# Fitting a minibinder to the helical face of a TetR-type protein

A binder at this site had to cover greasy side chains while also satisfying the acids and bases scattered around them. Burying the former pays, but burying a charge without a partner is costly. The target was an HTH tetR-type domain-containing protein from Bacillota, and the binder had 63 residues. No binder was made or tested, and all structures and binding effects here are predictions.

Target sequence: MTVKNEIIAKAVELFAKEGYENTGVTRIVTEVGVTKPSLYHHFGSKEGLLSSILEVYGNQFIDIFKDELHYSGDLSYAIDCFVIAYIRFVKRYPMFFRLYKQLYQSPVESDSYRIVKPFYKQLLMRLELFFTEVANHHTNLKTKTTWMSYSLLGLMDTYIIHHMTLGSLKDLEDEKCRQVVKQFLYGVFA

Starting binder: SRYFVNLSDDDWRKFVSRFLDYIRENGRKGTKTPQEFEDALEEMLARLNAGEDLDDVLDDVLA

Structure prediction before any mutation:
Amino acid sequence: MTVKNEIIAKAVELFAKEGYENTGVTRIVTEVGVTKPSLYHHFGSKEGLLSSILEVYGNQFIDIFKDELHYSGDLSYAIDCFVIAYIRFVKRYPMFFRLYKQLYQSPVESDSYRIVKPFYKQLLMRLELFFTEVANHHTNLKTKTTWMSYSLLGLMDTYIIHHMTLGSLKDLEDEKCRQVVKQFLYGVFA
Amino acid sequence: SRYFVNLSDDDWRKFVSRFLDYIRENGRKGTKTPQEFEDALEEMLARLNAGEDLDDVLDDVLA
Repeated sequence: MTVKNEIIAKAVELFAKEGYENTGVTRIVTEVGVTKPSLYHHFGSKEGLLSSILEVYGNQFIDIFKDELHYSGDLSYAIDCFVIAYIRFVKRYPMFFRLYKQLYQSPVESDSYRIVKPFYKQLLMRLELFFTEVANHHTNLKTKTTWMSYSLLGLMDTYIIHHMTLGSLKDLEDEKCRQVVKQFLYGVFA
Repeated sequence: SRYFVNLSDDDWRKFVSRFLDYIRENGRKGTKTPQEFEDALEEMLARLNAGEDLDDVLDDVLA
């Protein structure tokens, strides 16, 4: 593993556990066993490090939206594929998932919100693209695409965050999450 | 990043609105596949990250 990737992995862990604003560069380099100049060489700043974290993990997360949200005439199948991949990502990178949720709830004037905002915009756009394609085949959904996008993401994330905070991540099962999501969607179509 | 563009909120809204209209029209007509929509999106994001003008990119790619 490269020094750059070691810093990224440790920073994700520390930011998620201790808070982005509360975690200094000194803390990170000490935990990795490198120097501040080495970190600044790779990332330019703490904010540059956060941007690199979003590049490494955020692009993989967006790829799930890109690769799994395809409407081929079977909405239930498309949703199953997406939720399975989403839950798999969360279980593989739980500290990144916790971190990005934390960042989006930062004050709107903060550097952390400014840095995470394009990532969230991309996620929401991808959901809206998907529901717009679904609405081409279900005209009763034509005015609901934005609302469904926010609602789906919020429903899944609330279900997941429950397991991260009050439950256990190892008990998080895609089957139950898929059932909850499909009950929501059936209600919208009804 | 290939996915992250630095646009104002108004420019982002124009971008998304214009691309959603493209999907609605070409999906309704059946003239474009989902892969073609993704290819168009990736081209637009790449050109915007290279510093090209938003209106020019939208007009060229979504013609």

The binder's N-terminal loop lay near target I62 and P118, its first helix crossed target M125 and L129, and its second helix approached target K66 and R126. Below, residues numbered up to 45 are the binder's, and higher numbers are the target's. Each mutant was built on the reference, the best design up to that point, and compared with it.

## The helices over M125 and L129

Relative to the starting design, V16→S, E38→W and L41→Y together were predicted to disfavor complex formation. W38 reached target H70 and Y41 hydrogen-bonded to target Q122, but the salt bridge from E38 to R126 disappeared. S16 only grazed M125, and binder F15 lost its hold there too. The new contacts may not have repaid the lost charge pair and hydrophobic cover, and the reference stayed.

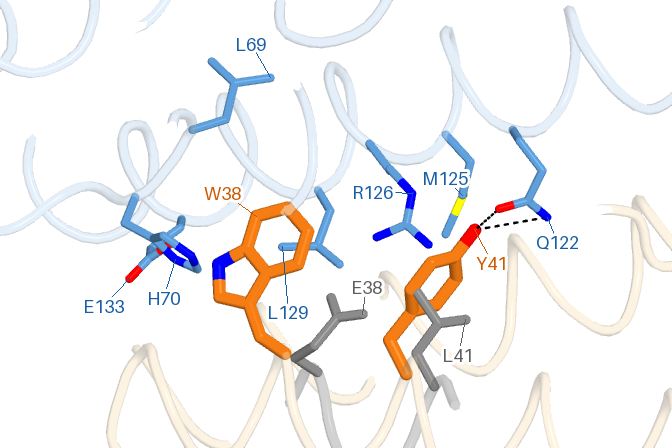
E38→W and L41→Y near target H70, Q122, M125 and R126, with old side chains gray, new ones orange and target residues blue. Each close-up shows one of several predicted models, with close polar atoms joined by dashes; some don't hold up in repeat predictions, and the text doesn't count them.

The mutant with F19→Y and R24→Q lost on predicted affinity and was set aside. Both new side chains, in helix 1, kept their old partners, L129 and T132 respectively. However, the backbone hydrogen bond from binder I23 to target N136 was gone, perhaps reflecting a small shift of the helix.

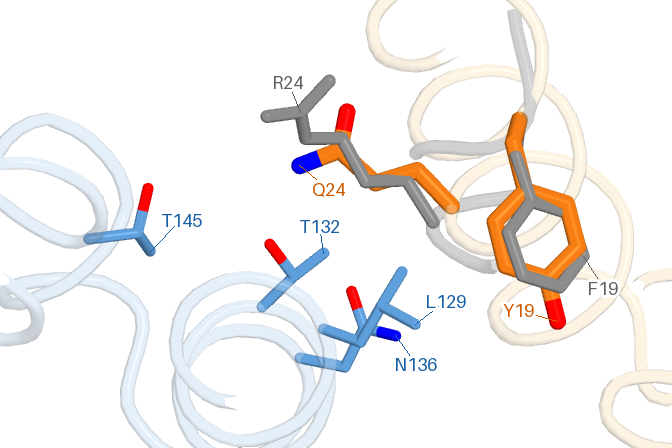
F19→Y and R24→Q beside target L129, T132 and N136.

## The loop and the charged rim

Y3→K with N6→D, both in the loop, tended to improve modelled binding, and this mutant became the reference. Y3 had hydrogen-bonded to target D63. K3 made a salt bridge instead and still lay against N59 and I62, while D6 settled on P118, where N6 had made no lasting contact. A cation plausibly suited this acidic edge, though the replacements were not separated here.

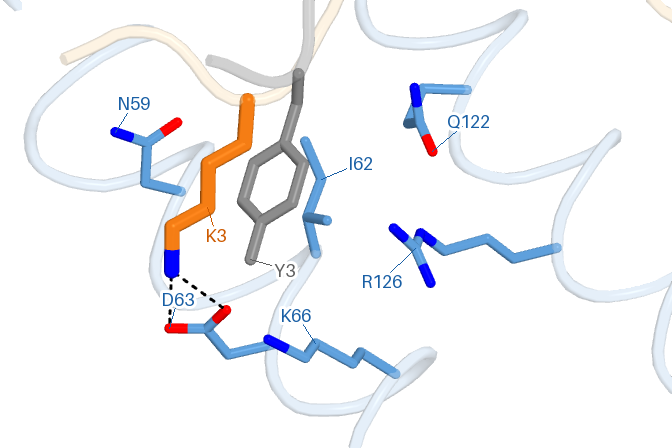
Y3→K among target N59, I62 and D63.

Y22→W, E38→R and E42→D were predicted to favor complex formation, and all were carried forward. In helix 2, position 38 left target K66 and R126 to hydrogen-bond with H70 and pair with E133. D42 kept the salt bridges that E42 had made to K66 and R126, so acids and bases on the target both had partners. Position 22 had no steady target contact before or after. The wider charge pairing was a plausible cause, but no single replacement could be credited.

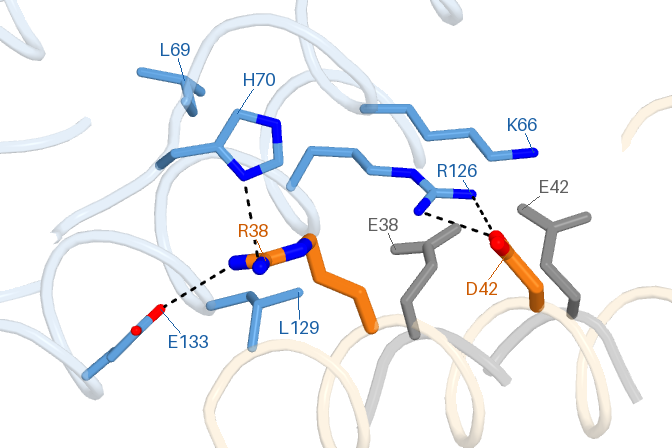
E38→R and E42→D with target K66, H70, R126 and E133.

## The hydrophobic center and its borders

Against this reference, the V5→L, F19→S and P34→D mutant lost heavily on predicted affinity and was dropped. It yielded no reliable bound arrangement, so its contacts could not be read. F19 had covered target M125 and L129, whereas V5 and P34 had only brushed the target. That made the loss of the ring a natural suspect, although D34 also risked placing an acid near E133.

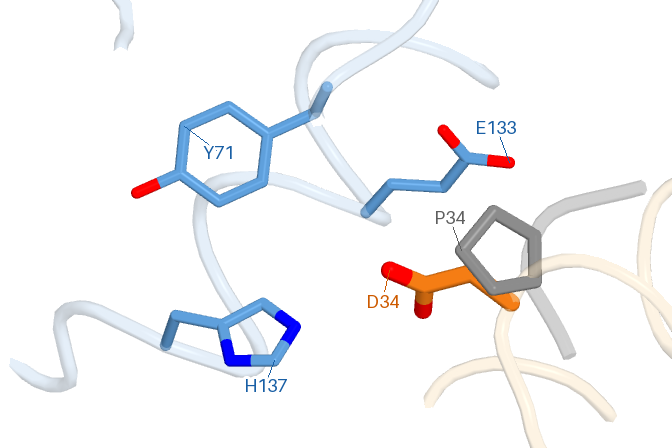
P34→D in relation to target Y71, E133 and H137.

L41→Y with L45→F, both in helix 2, worsened modelled binding greatly and was not kept. Y41 lay on M125 and R126 as the leucine had, and F45 rested on Q122, which L45 had only skimmed. The contacts did not explain the drop, though the larger rings may have crowded the interface.

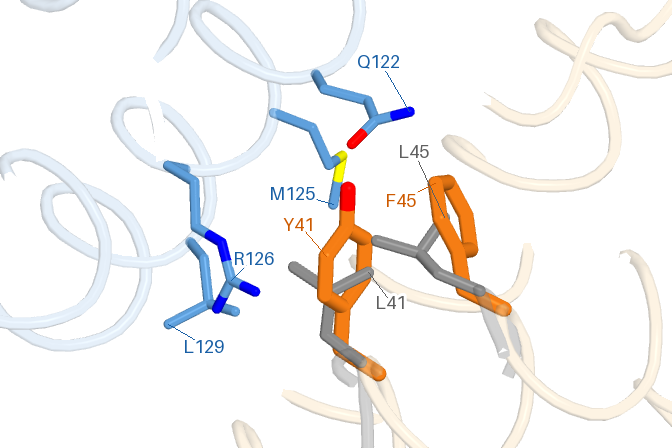
L41→Y and L45→F facing target Q122, M125 and R126.

I23→V in helix 1 was predicted to favor complex formation and gave the next reference. Valine preserved the packing on L129 and T132 and the backbone hydrogen bond to N136, while binder R38 lost a hydrogen bond to H70. The smaller side chain may have seated more easily, but no new contact accounted for the gain.

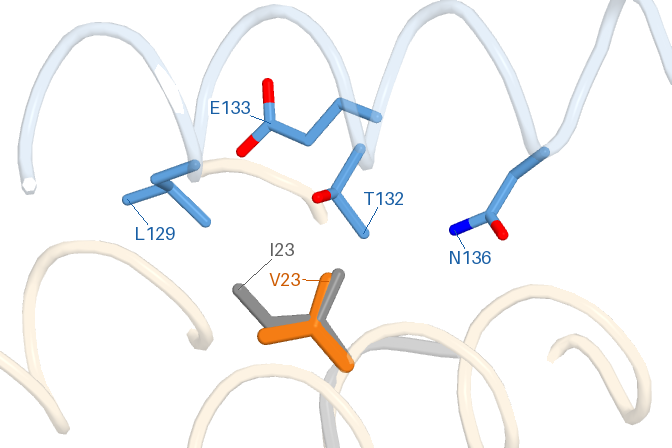
I23→V against target L129, T132 and N136.

The D6→P, V16→P and R24→T mutant roughly tied on predicted affinity, so the reference stood. P16 still touched M125, P6 loosened on P118, and T24 remained as peripheral as the arginine. Binder W12 and L20 gained packing on P118 and L129, perhaps offsetting the loss of the D9 salt bridge to K121 and of some cover on M125.

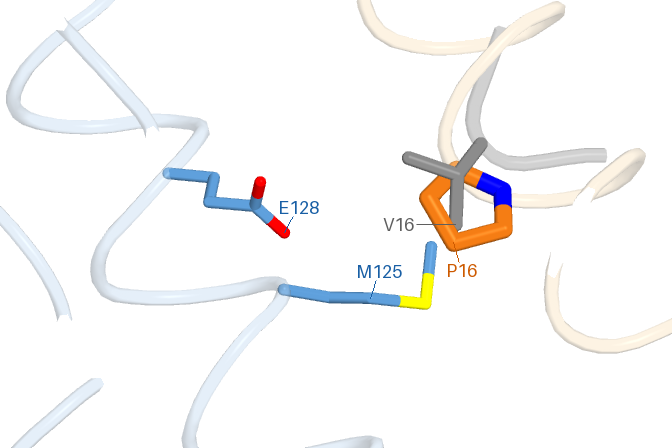
V16→P beside target M125 and E128.

## The edges near P118 and T132

D6→N, which restored the original loop residue, left modelled binding about the same and was not adopted. Asparagine lay on target P118 just as aspartate had, so the charge seemed dispensable. In hindsight, this pointed to Y3→K as the likelier source of their shared gain.

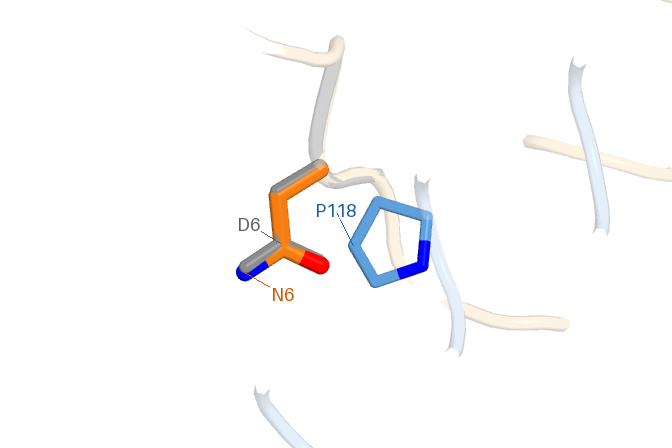
D6→N next to target P118.

R24→P was predicted to disfavor complex formation strongly and was discarded. R24 had only glanced off T132, N136 and T145, and proline actually packed more closely on T132. Since threonine had been tolerated here in combination, the backbone was a likelier cause than the missing arginine. Proline lacks the amide hydrogen a helix uses, and it may have strained this stretch, although P16 had been accommodated earlier in the same helix.

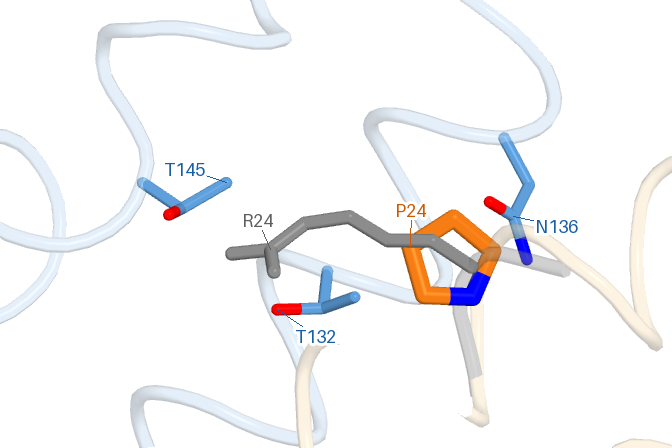
R24→P near target T132, N136 and T145.

## The loop tip and helix 2

The R2→D and F37→W mutant lost on predicted affinity, leaving the reference in place. R2 had hydrogen-bonded and packed with target N59 and formed a salt bridge to D63, despite lying near K66. D2 retained only a backbone hydrogen bond to N59. W37 added L129 to the E133 contact that F37 had made, so putting an acid at the loop's acidic docking site seemed the likelier liability.

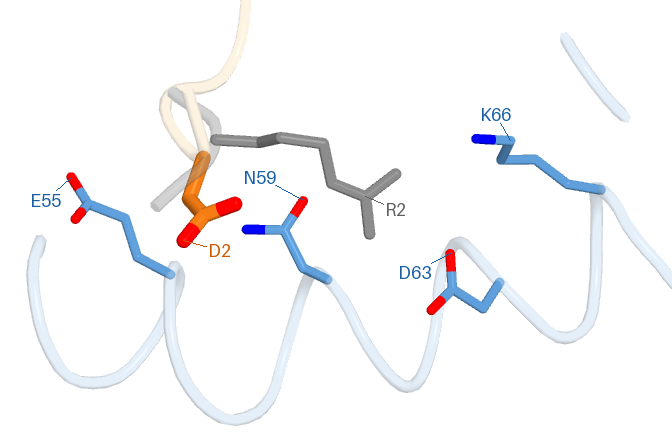
R2→D near target E55, N59, D63 and K66.

L45→F on its own tended to leave modelled binding alone and was not taken up. The ring kept the leucine's contact with Q122 and extended to M125 without evident benefit. Its tolerance here, albeit in a slightly different reference, shifted suspicion for the earlier double mutant onto Y41.

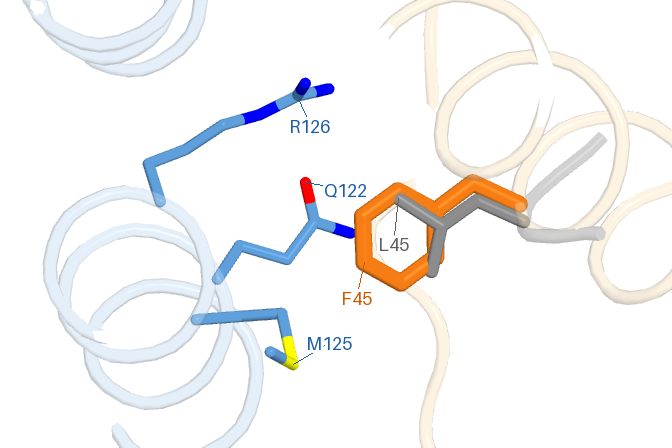
L45→F beside target Q122 and M125.

R2→Y with L20→H was predicted to disfavor complex formation sharply and was rejected. Y2 gave up N59 and D63 and only brushed E55 and P118. Binder F4 lost N59, D6 left P118, and D9 parted from K121. H20 kept the leucine's packing on E128 and added a hydrogen bond to it. The pattern suggested that R2 had helped position the loop, though the histidine could have contributed to the loss.

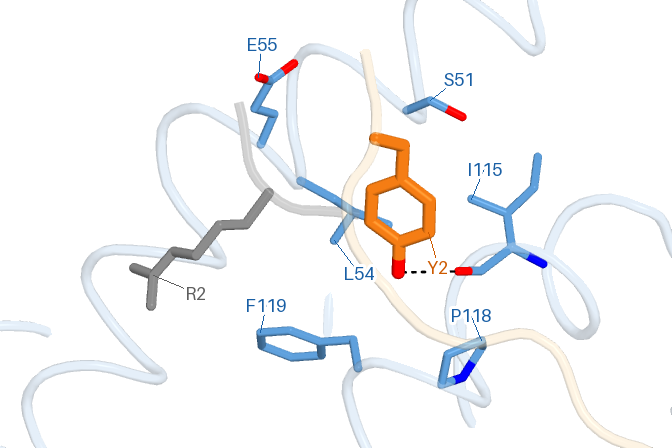
R2→Y near target E55 and P118, with the old binder laid onto the new pose.

The P34→H mutant about tied on predicted affinity, and proline was retained. P34, in helix 2, had scarcely reached Y71 and E133. Histidine packed on both and hydrogen-bonded to E133 and the Y71 backbone. Such bonds at an interface edge may merely replace bonds to water.

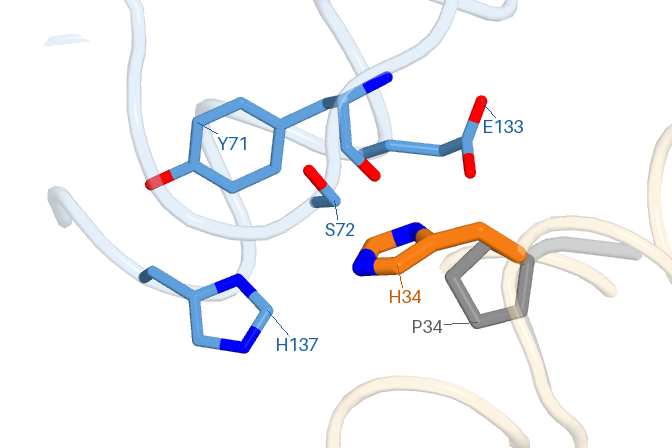
P34→H with target Y71 and E133.

D9→E, R24→N and L41→Y together worsened modelled binding greatly, and none was kept. E9 preserved the salt bridges to K117 and K121, N24 stayed marginal, and Y41 again matched the leucine's contacts with M125 and R126. Binder F37 lost E133, but the contacts said little about so large a drop. Every mutant containing Y41 had fared worse, which implicated it without isolating it.

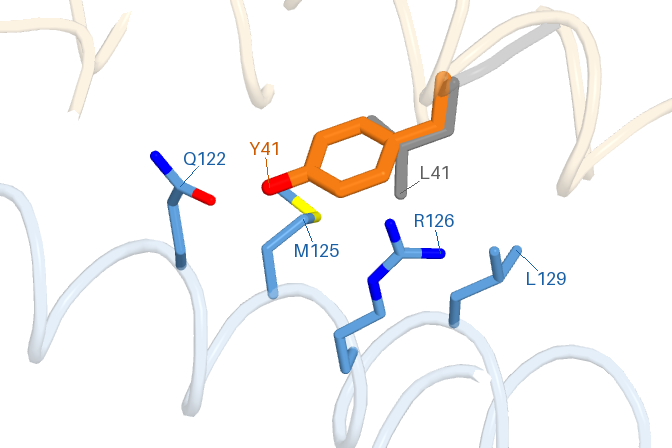
L41→Y against target M125 and R126.

## What this target wants from a binder

The best design carried Y3→K, N6→D, Y22→W, I23→V, E38→R and E42→D. It was predicted to bind far better than the start, with a confidently modelled interface.

Final binder: SRKFVDLSDDDWRKFVSRFLDWVRENGRKGTKTPQEFRDALDEMLARLNAGEDLDDVLDDVLA

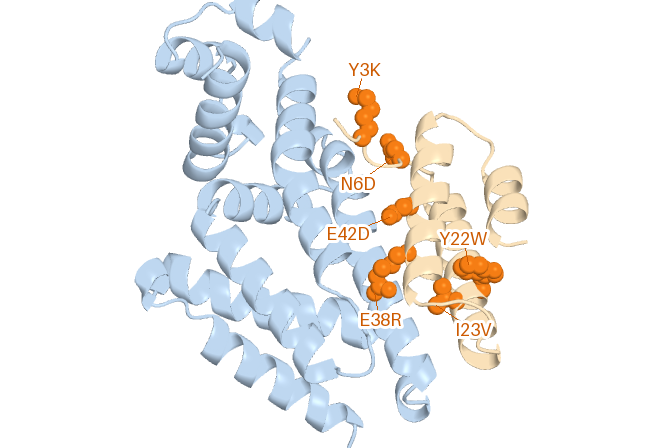
The final complex, with the target pale blue, the binder pale orange and the side chains that differ from the start as orange spheres.

The predictions favored a hydrophobic center, with binder W12, F15, V16, F19 and L41 over target M125, and F19 and the compact V23 on L129. In the loop, binder F4 lay among target L54, P118 and F119, although it was never varied.

Around that center, they favored complementary charges. Binder R2 and K3 ended up paired with target D63 and E55, and binder R38 with target E133. Acids at binder positions 9 and 42 met the target's K117/K121 and K66/R126 pairs.

The predictions argued most directly against proline at binder position 24. Evidence from combined replacements also discouraged tyrosine at 41, serine at 19 and giving up the arginine at 2. Extra contacts at positions 34 and 45 brought no expected gain.